Engineer: This site on the VC1465 family Xer recombination activation factor mixes leucines and tryptophans with arginines and serines. How does a 64-residue minibinder cover the greasy surface while satisfying the polar groups around it?

The target sequence is: MTPKRSGKRCWYISPEGFRELRRSCPLSRQACAAYLGVSPNTVRCWEIGRSRMPWSAVRLLRLLRCGDLGALSDEWAGWTINRLGLHAPAGKTYRERDMRQWWLTCEQARLFREAYERREI

The starting binder is: MSLKEMLLSMFADFVQEIEEDYLENPEDFPDPDDPDDPDDPDPTSLAAHLRIIENARKALLEMF

Structure prediction before any mutation:
């Protein structure tokens, strides 16, 4: 006996809510499909309620809309990313060049703390 | 670590979150009715989630 397909659709957000999210990025239906690796018809079906949208699609559009890295991990809440760089909650911006030097900066800080802590009074 | 390496790590964490959610709540990730028929894919399966994350990751990494 073959199990039946689920007869009920389950929405992470409303179909209308997904359409508004896509448009606020902004993305055409075709561009949204390309971003997510789906057909434009798949996006249409989500927006009219014909099929369920995956909750990860919603979070990936929120990431694109405003660069919100909290969409990927709660540890990164308040961090944003765009073409200008990585923006910390305190307002500092890190560019690709800064990030490539990050390991060296952290190592220098660690070595400085170790030297300070070993200093005799 | 580069910005790209940080984003790859964050996407790995996102994939792990989805895989953990699948293990805890597999009923939320129903398989497609006919996995051999791409005309009616269930966009909430685990495979569908992982595919869209991979494509979005590629697109975002090209921004940097």
């Amino acid at each position: 006996m073959t199990p039946k397909r689920s007869g009920k659709r389950c929405w992470y957000i409303s179909p209308e809510g997904f359409r508004e999210l896509r448009r606020s990025c902004p993305l055409s239906r075709q561009a949204c499909a390309a971003y997510l690796g789906v057909s434009p018809n798949t996006v249409r079906c989500w927006e009219i309620g014909r099929s369920r949208m995956p909750w990860s699609a919603v979070r990936l559009l929120r990431l694109l809309r405003c660069g919100d890295l909290g969409a990927l991990s709660d540890e990164w809440a308040g961090w944003t990313i765009n073409r200008l760089g990585l923006h910390a909650p305190a307002g500092k911006t890190y560019r690709e060049r800064d990030m490539r030097q990050w390991w060296l900066t952290c190592e220098q800080a660690r070595l400085f703390r170790e030297a300070y802590e070993r200093r005799e009074i | 670590m580069s910005l790209k390496e940080m984003l790859l790590s964050m996407f790995a964490d996102f994939v792990q979150e989805i895989e953990e959610d699948y293990l805890e709540n597999p009923e939320d990730f129903p398989d497609p009715d006919d996995p051999d028929d791409p005309d009616d894919p269930d966009p909430t399966s685990l495979a569908a989630h992982l595919r869209i994350i991979e494509n979005a990751r590629k697109a975002l990494l090209e921004m940097f």

Analyst: It uses two helices joined by a long loop rich in aspartate and proline. All structures and outcomes here are computed predictions about the interface, not measurements. Each mutant is compared with the parent, the best design up to that point.

Engineer: What does p.Leu3Met do in the binder's first helix?

Analyst: Predicted binding is essentially unchanged, so Leu3 stays. Methionine trades target Leu86 for Ile81 and Gly85, keeping the contact with Met99 and the backbone hydrogen bond to Glu96. Binder His49 also loses its packing against target Ser56. Either hydrophobic side chain seems acceptable at position 3.

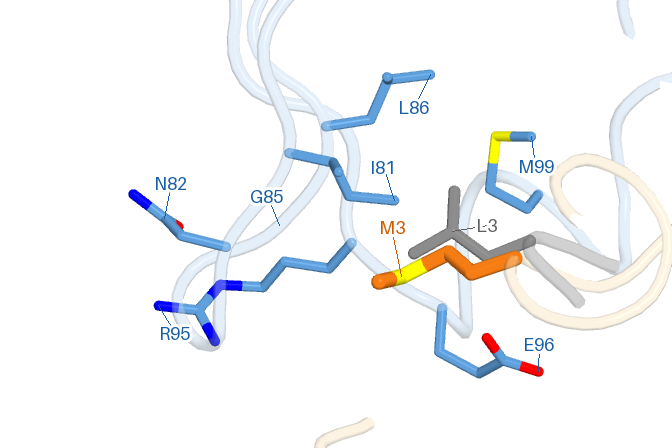
The p.Leu3Met site, with the old side chain in gray, the new one in orange, and target residues including Ile81, Glu96 and Met99 in blue. Dashes in these pictures mark polar contacts in a single prediction; the description keeps to bonds found in a majority of the models.

Engineer: And p.Leu60Phe, in the second helix?

Analyst: The modelled interface improves, and this mutant becomes the parent. Leucine touches target Tyr35 and Leu63; phenylalanine leaves Tyr35, keeps Leu63 and reaches Leu64 and Ile81. The larger ring plausibly fills this hydrophobic patch better. Other contacts shift too: binder Met63, for example, gains target Leu64, while binder Ile52 loses target Leu60.

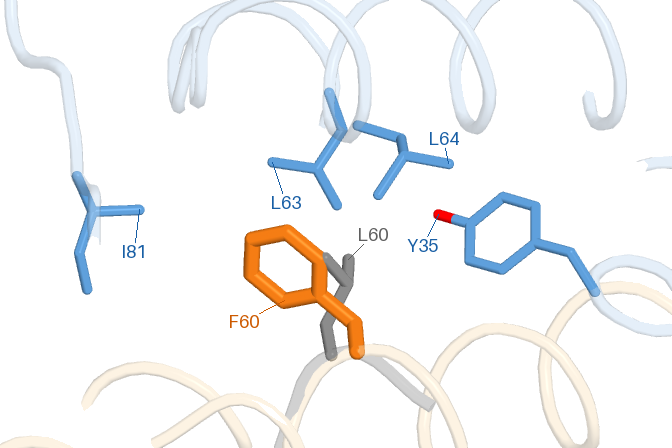
Binder p.Leu60Phe beside target Tyr35, Leu63, Leu64 and Ile81.

Engineer: What about reversing a loop charge with p.Asp40Arg?

Analyst: It scores level with the parent and is not kept. Aspartate rests against target Ser51 and hydrogen-bonds to it, whereas arginine makes a backbone hydrogen bond with target Arg52. One polar contact may simply replace another.

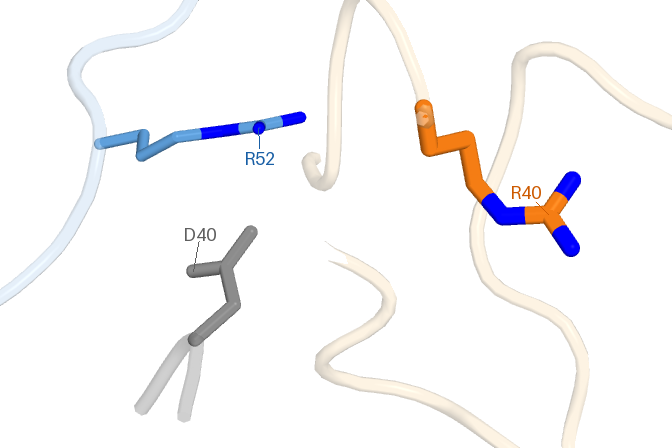
The p.Asp40Arg site near target Arg52, with the old binder laid onto the new pose.

Engineer: How does p.Phe11Val + p.Ile18Phe + p.Asn55Leu fare?

Analyst: Predicted binding is far weaker, and the parent stands. In the parent, Phe11 lies against target Leu63 and Leu72, Ile18 against target Trp55, and Asn55 against target Leu36 and Gly37. The mutant cannot be placed reliably, so its contacts are unknown. A cavity at 11, crowding at 18 or the missing amide at 55 could each contribute.

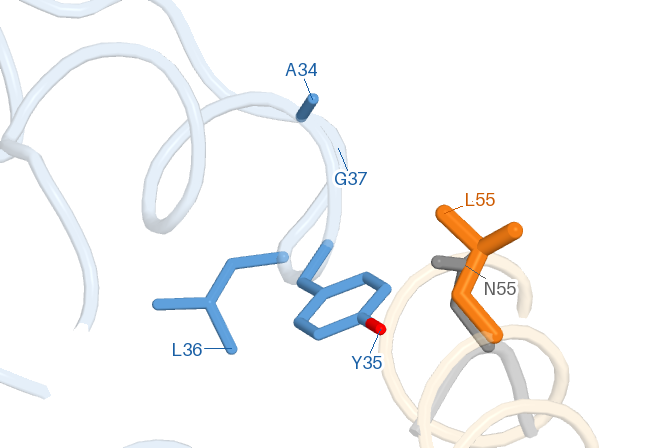
The p.Asn55Leu substitution beside target Ala34, Tyr35, Leu36 and Gly37.

Engineer: What happens with p.Asn55Asp alone?

Analyst: It is predicted to destabilize the complex severely and is dropped. No trustworthy pose remains to compare with asparagine's fit against target Leu36 and Gly37. Aspartate has nearly the same shape, but it is charged and its side chain cannot donate a hydrogen bond. I infer that this spot suits a neutral donor, which leucine also fails to supply.

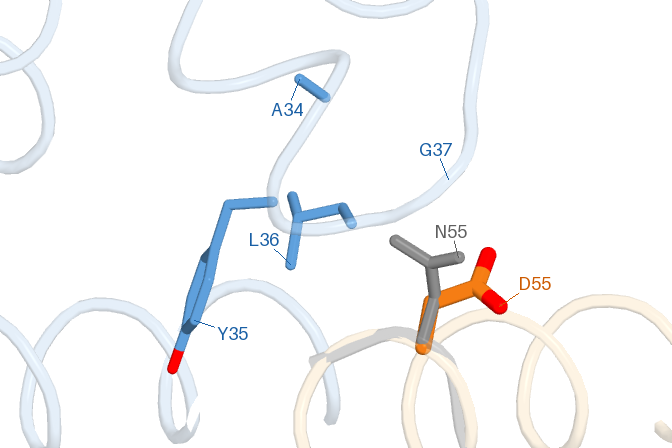
The p.Asn55Asp mutant laid onto the parent's pose, near target Ala34 through Gly37.

Engineer: And p.Asp13Leu + p.Ile53Leu + p.Asn55Leu?

Analyst: This scores far below the parent, with no dependable placement, and is discarded. Binder Asp13 has no steady target partner in the parent, while Ile53 touches target Ser56. Losing Asn55 beside target Leu36 and Gly37 is again a suspect, although the effect of leucine there is not isolated.

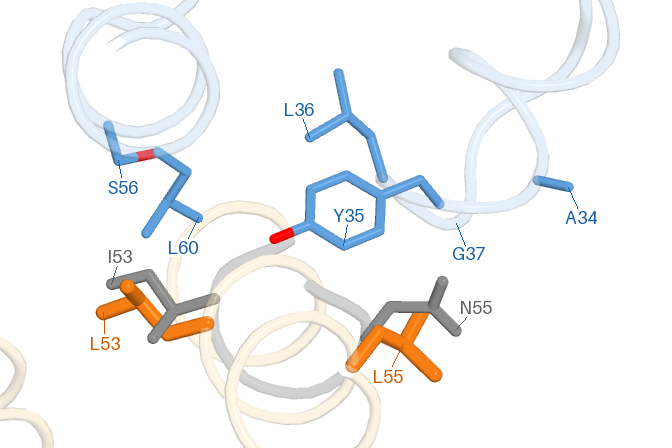
Binder p.Ile53Leu + p.Asn55Leu with target Tyr35, Leu36, Ser56 and Leu60.

Engineer: What does p.Leu7Glu do in the first helix?

Analyst: It is predicted to diminish binding sharply, so Leu7 remains. Leucine sits against target Ile81, and the mutant's pose is uncertain. Glutamate would probably have to shed water beside a hydrocarbon side chain that offers its charge nothing in return.

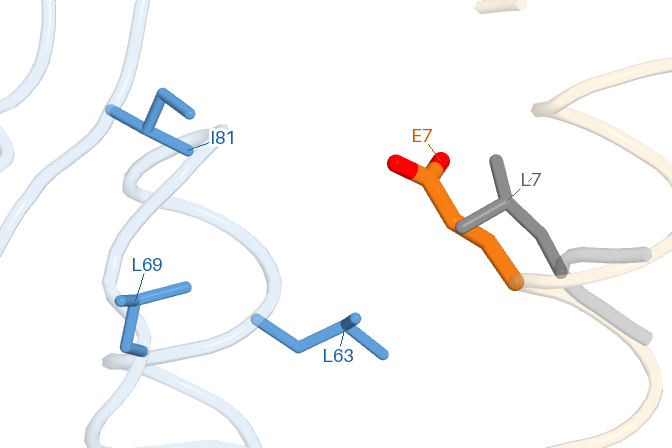
Binder p.Leu7Glu among target Leu63, Leu69 and Ile81.

Engineer: How about p.Leu3Asp + p.Ala56Lys?

Analyst: The modelled interface deteriorates badly, leaving no reliable pose, and neither substitution is kept. The parent's Leu3 contacts target Glu96 and Met99. Its Ala56 nestles against target Tyr35 and Leu60, close enough for a hydrogen bond between its backbone and that of Tyr35. Lysine may be too bulky there, or aspartate too polar at 3; the pair leaves this unresolved.

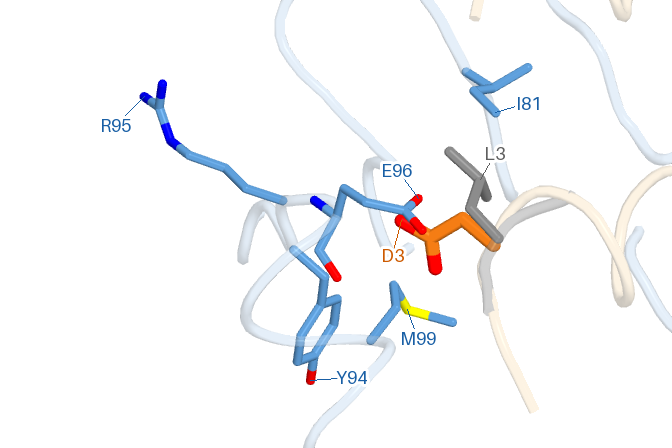
The p.Leu3Asp site near target Ile81, Glu96 and Met99, with the mutant laid onto the parent's pose.

Engineer: What about p.Asp39Asn in the loop?

Analyst: Predicted binding holds steady, and the parent is retained. Aspartate only grazes target Arg50, and asparagine has no consistent partner, so this charge appears to contribute little.

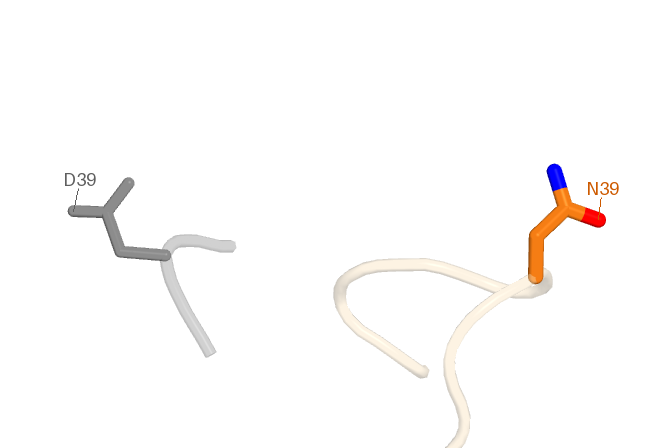
The p.Asp39Asn site, with the old binder laid onto the new pose and no target residue close enough to draw.

Engineer: And p.Phe14Lys?

Analyst: That mutant scores far below the parent, so Phe14 stays. From the first helix, the ring contacts target Trp55, Ser56, Arg59, Leu60 and Leu72. With lysine, the binder has no credible placement. A flexible, charged chain presumably cannot replace that broad surface, and it may also repel target Arg59.

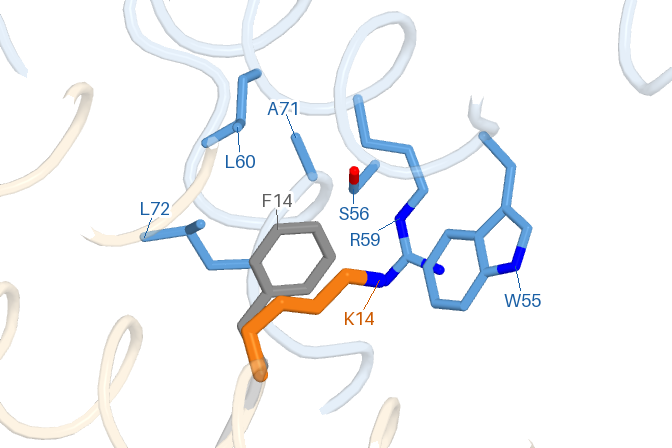
The p.Phe14Lys mutant laid onto the parent's pose, among target Trp55, Arg59, Leu60 and Leu72.

Engineer: What comes of p.Leu3Met + p.Met10Leu + p.Ile52Met?

Analyst: Together they are predicted to stabilize the complex, and all three enter the parent. Met52 keeps isoleucine's contacts with target Leu36 and Val38 and adds Pro54 and Ala57. Leu10 meets target Leu69, Leu72 and Trp76, just as methionine does. Met3 picks up target Ile81 and Gly85, plus a backbone hydrogen bond to Glu96. Since p.Leu3Met alone is neutral in the starting design, the longer reach at 52 is an appealing explanation, but no mutant isolates it.

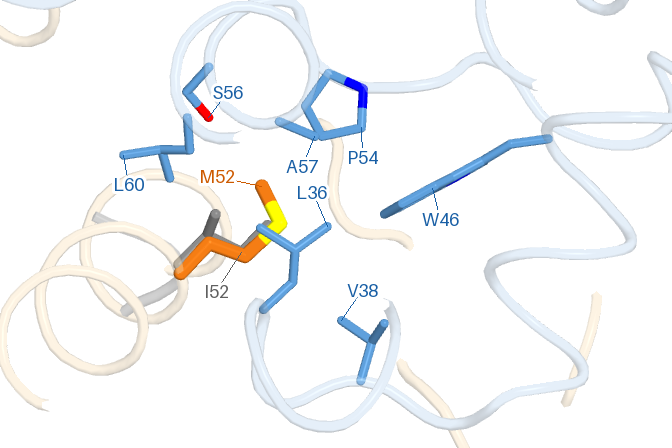
Binder p.Ile52Met with target Leu36, Val38, Trp46, Pro54 and Ala57.

Engineer: What does p.Pro43Ala do in the loop?

Analyst: The modelled interface is about as good as before, and Pro43 stays. Proline touches target Thr42, Trp46 and Pro54, while alanine holds no steady contact. The hydrogen bond from binder Asp21 to target Trp55 also disappears. The contacts do not explain why these losses cost so little.

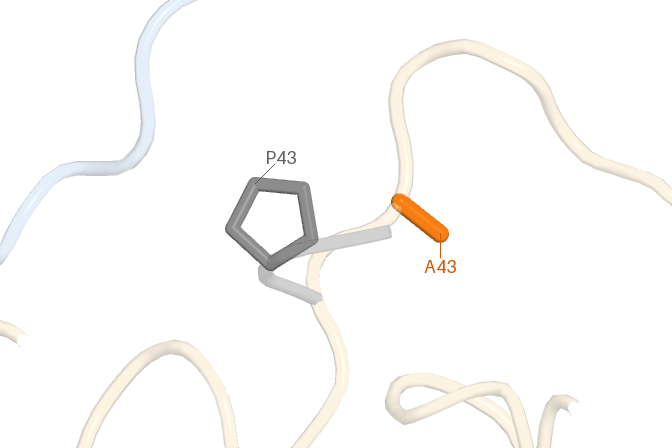
The p.Pro43Ala site, with the old binder laid onto the new pose and no target residue within drawing range.

Engineer: And its neighbour, p.Asp42Pro?

Analyst: It scores alongside the parent and is not adopted. Neither residue engages the target steadily. Changes elsewhere may cancel: binder Pro41 and Met63 gain contacts with target Ser51 and Arg83, while binder Pro43 and His49 lose packing against target Trp46 and Ser56.

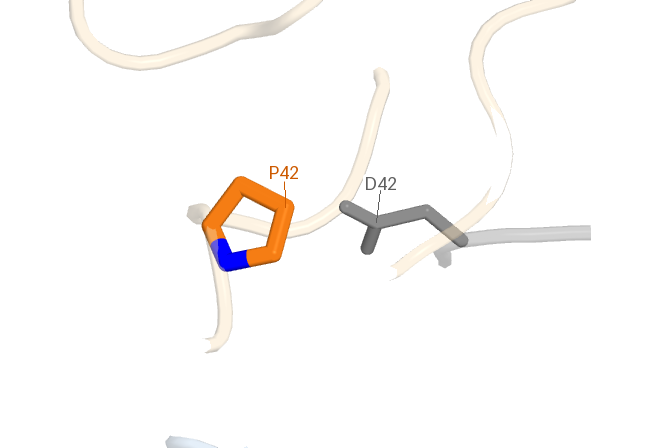
The p.Asp42Pro site, with the old binder laid onto the new pose and no target residue near enough to show.

Engineer: How does p.Ile18Val + p.Pro41Leu compare?

Analyst: The pair is predicted to boost binding and becomes the parent. Valine, like isoleucine, leans on target Trp55 from the first helix, and loop position 41 has no lasting target contact before or after. The contacts therefore leave the gain unexplained, and neither substitution can be credited alone.

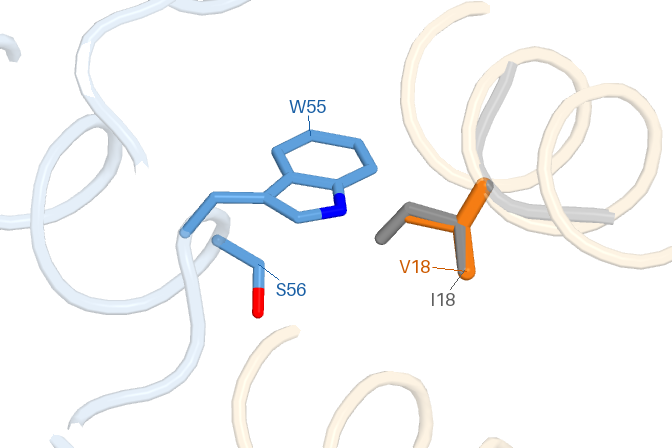
Binder p.Ile18Val beside target Trp55 and Ser56.

Engineer: What about p.Asp42Pro + p.Phe64Gln?

Analyst: There is no appreciable change in predicted binding, so neither is carried forward. Position 42 still lacks a steady partner. The binder's terminal Phe64 lies against target Ile81, Asn82 and Arg83, whereas glutamine merely brushes the first two. This ring seems dispensable, at least in this pairing, perhaps because a chain end is mobile.

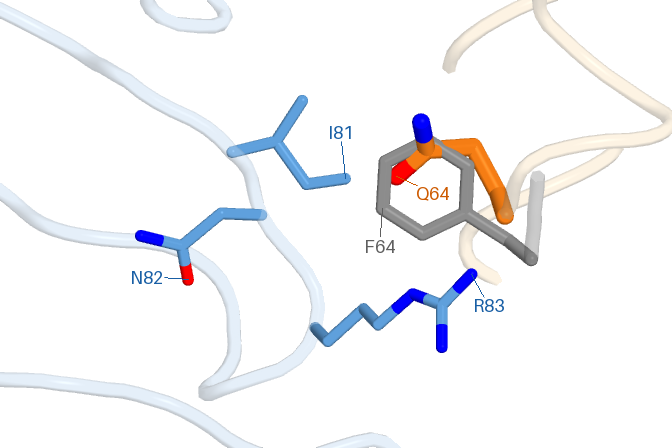
Binder p.Phe64Gln near target Ile81, Asn82 and Arg83.

Engineer: And p.Asp28Asn + p.Ile53Val?

Analyst: The mutant scores about even with the parent, which stays. In the loop, Asp28 contacts target Arg5, while asparagine instead skims target Arg52, Pro54 and Trp55. Both isoleucine and valine at 53 hardly reach target Leu60. New loop contacts, such as binder Phe29 with target Trp55, may offset binder Met52 losing target Pro54.

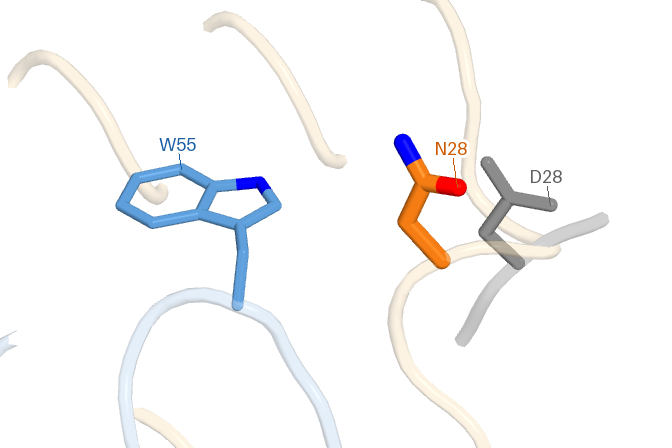
The p.Asp28Asn site near target Trp55, with the old binder laid onto the new pose.

Engineer: What is the effect of p.Leu10Lys + p.His49Ala?

Analyst: Predicted binding is much weaker, with no convincing pose, and both are rejected. The parent's Leu10 sits among target Leu69, Leu72 and Trp76, and its His49 touches target Pro54 and hydrogen-bonds to Ser56. Lysine would bring charge into a hydrophobic cluster, and alanine would remove a polar side chain from the second helix. Either or both could be responsible.

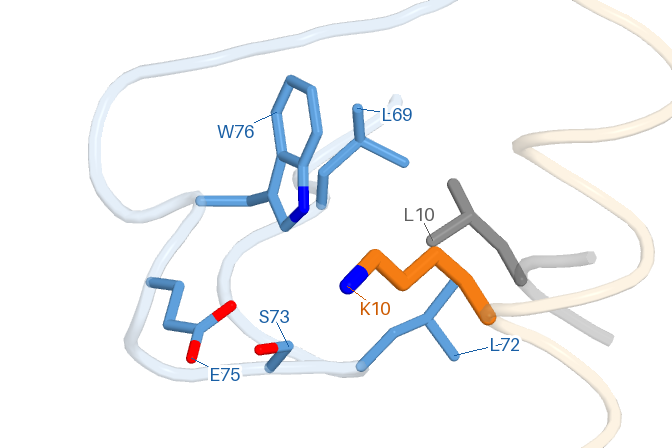
Binder p.Leu10Lys among target Leu69, Leu72 and Trp76.

Engineer: And p.Asp40Glu?

Analyst: The modelled interface neither improves nor deteriorates, so Asp40 remains. In this parent, neither acid has a steady target contact. Together with the arginine result, that suggests a tolerant loop position.

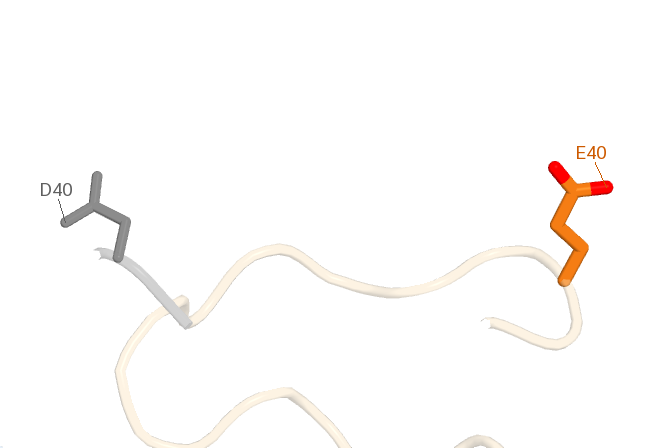
The p.Asp40Glu site, with the old binder laid onto the new pose and no target residue close enough to appear.

Engineer: Which design comes out best overall?

Analyst: The one carrying p.Leu3Met + p.Met10Leu + p.Ile18Val + p.Pro41Leu + p.Ile52Met + p.Leu60Phe. It scores far above the start, and its interface is predicted with confidence.

Its sequence is: MSMKEMLLSLFADFVQEVEEDYLENPEDFPDPDDPDDPDDLDPTSLAAHLRMIENARKAFLEMF

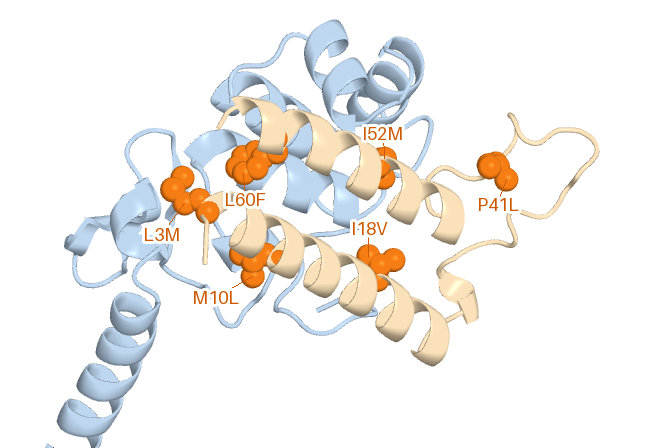
The whole final complex, with the target in pale blue, the binder in pale orange, and side chains that differ from the start as orange spheres.

Engineer: So what does this target want from a binder?

Analyst: The predictions favor a hydrophobic face on the first helix: leucine or methionine at 3 and 10, Leu7 against target Ile81, and Phe11 and Phe14 around target Leu72. At its edge, binder Glu17 forms a salt bridge with target Arg59, though no mutant tests it.

On the second helix, they favor Phe60 against target Leu63, Leu64 and Ile81, and a neutral amide at 55, which in the final model hydrogen-bonds to the backbone of target Ala34 and Tyr35. A flexible Met52, a small Ala56 and a hydrogen-bonding His49 also fit, although their support comes only from combined substitutions.

The predictions argue against charge at binder positions 7, 14 and 55, and less directly at 3, 10 and 56. The loop substitutions and the change at the binder's C-terminus are mostly neutral, so those regions appear to offer the most freedom.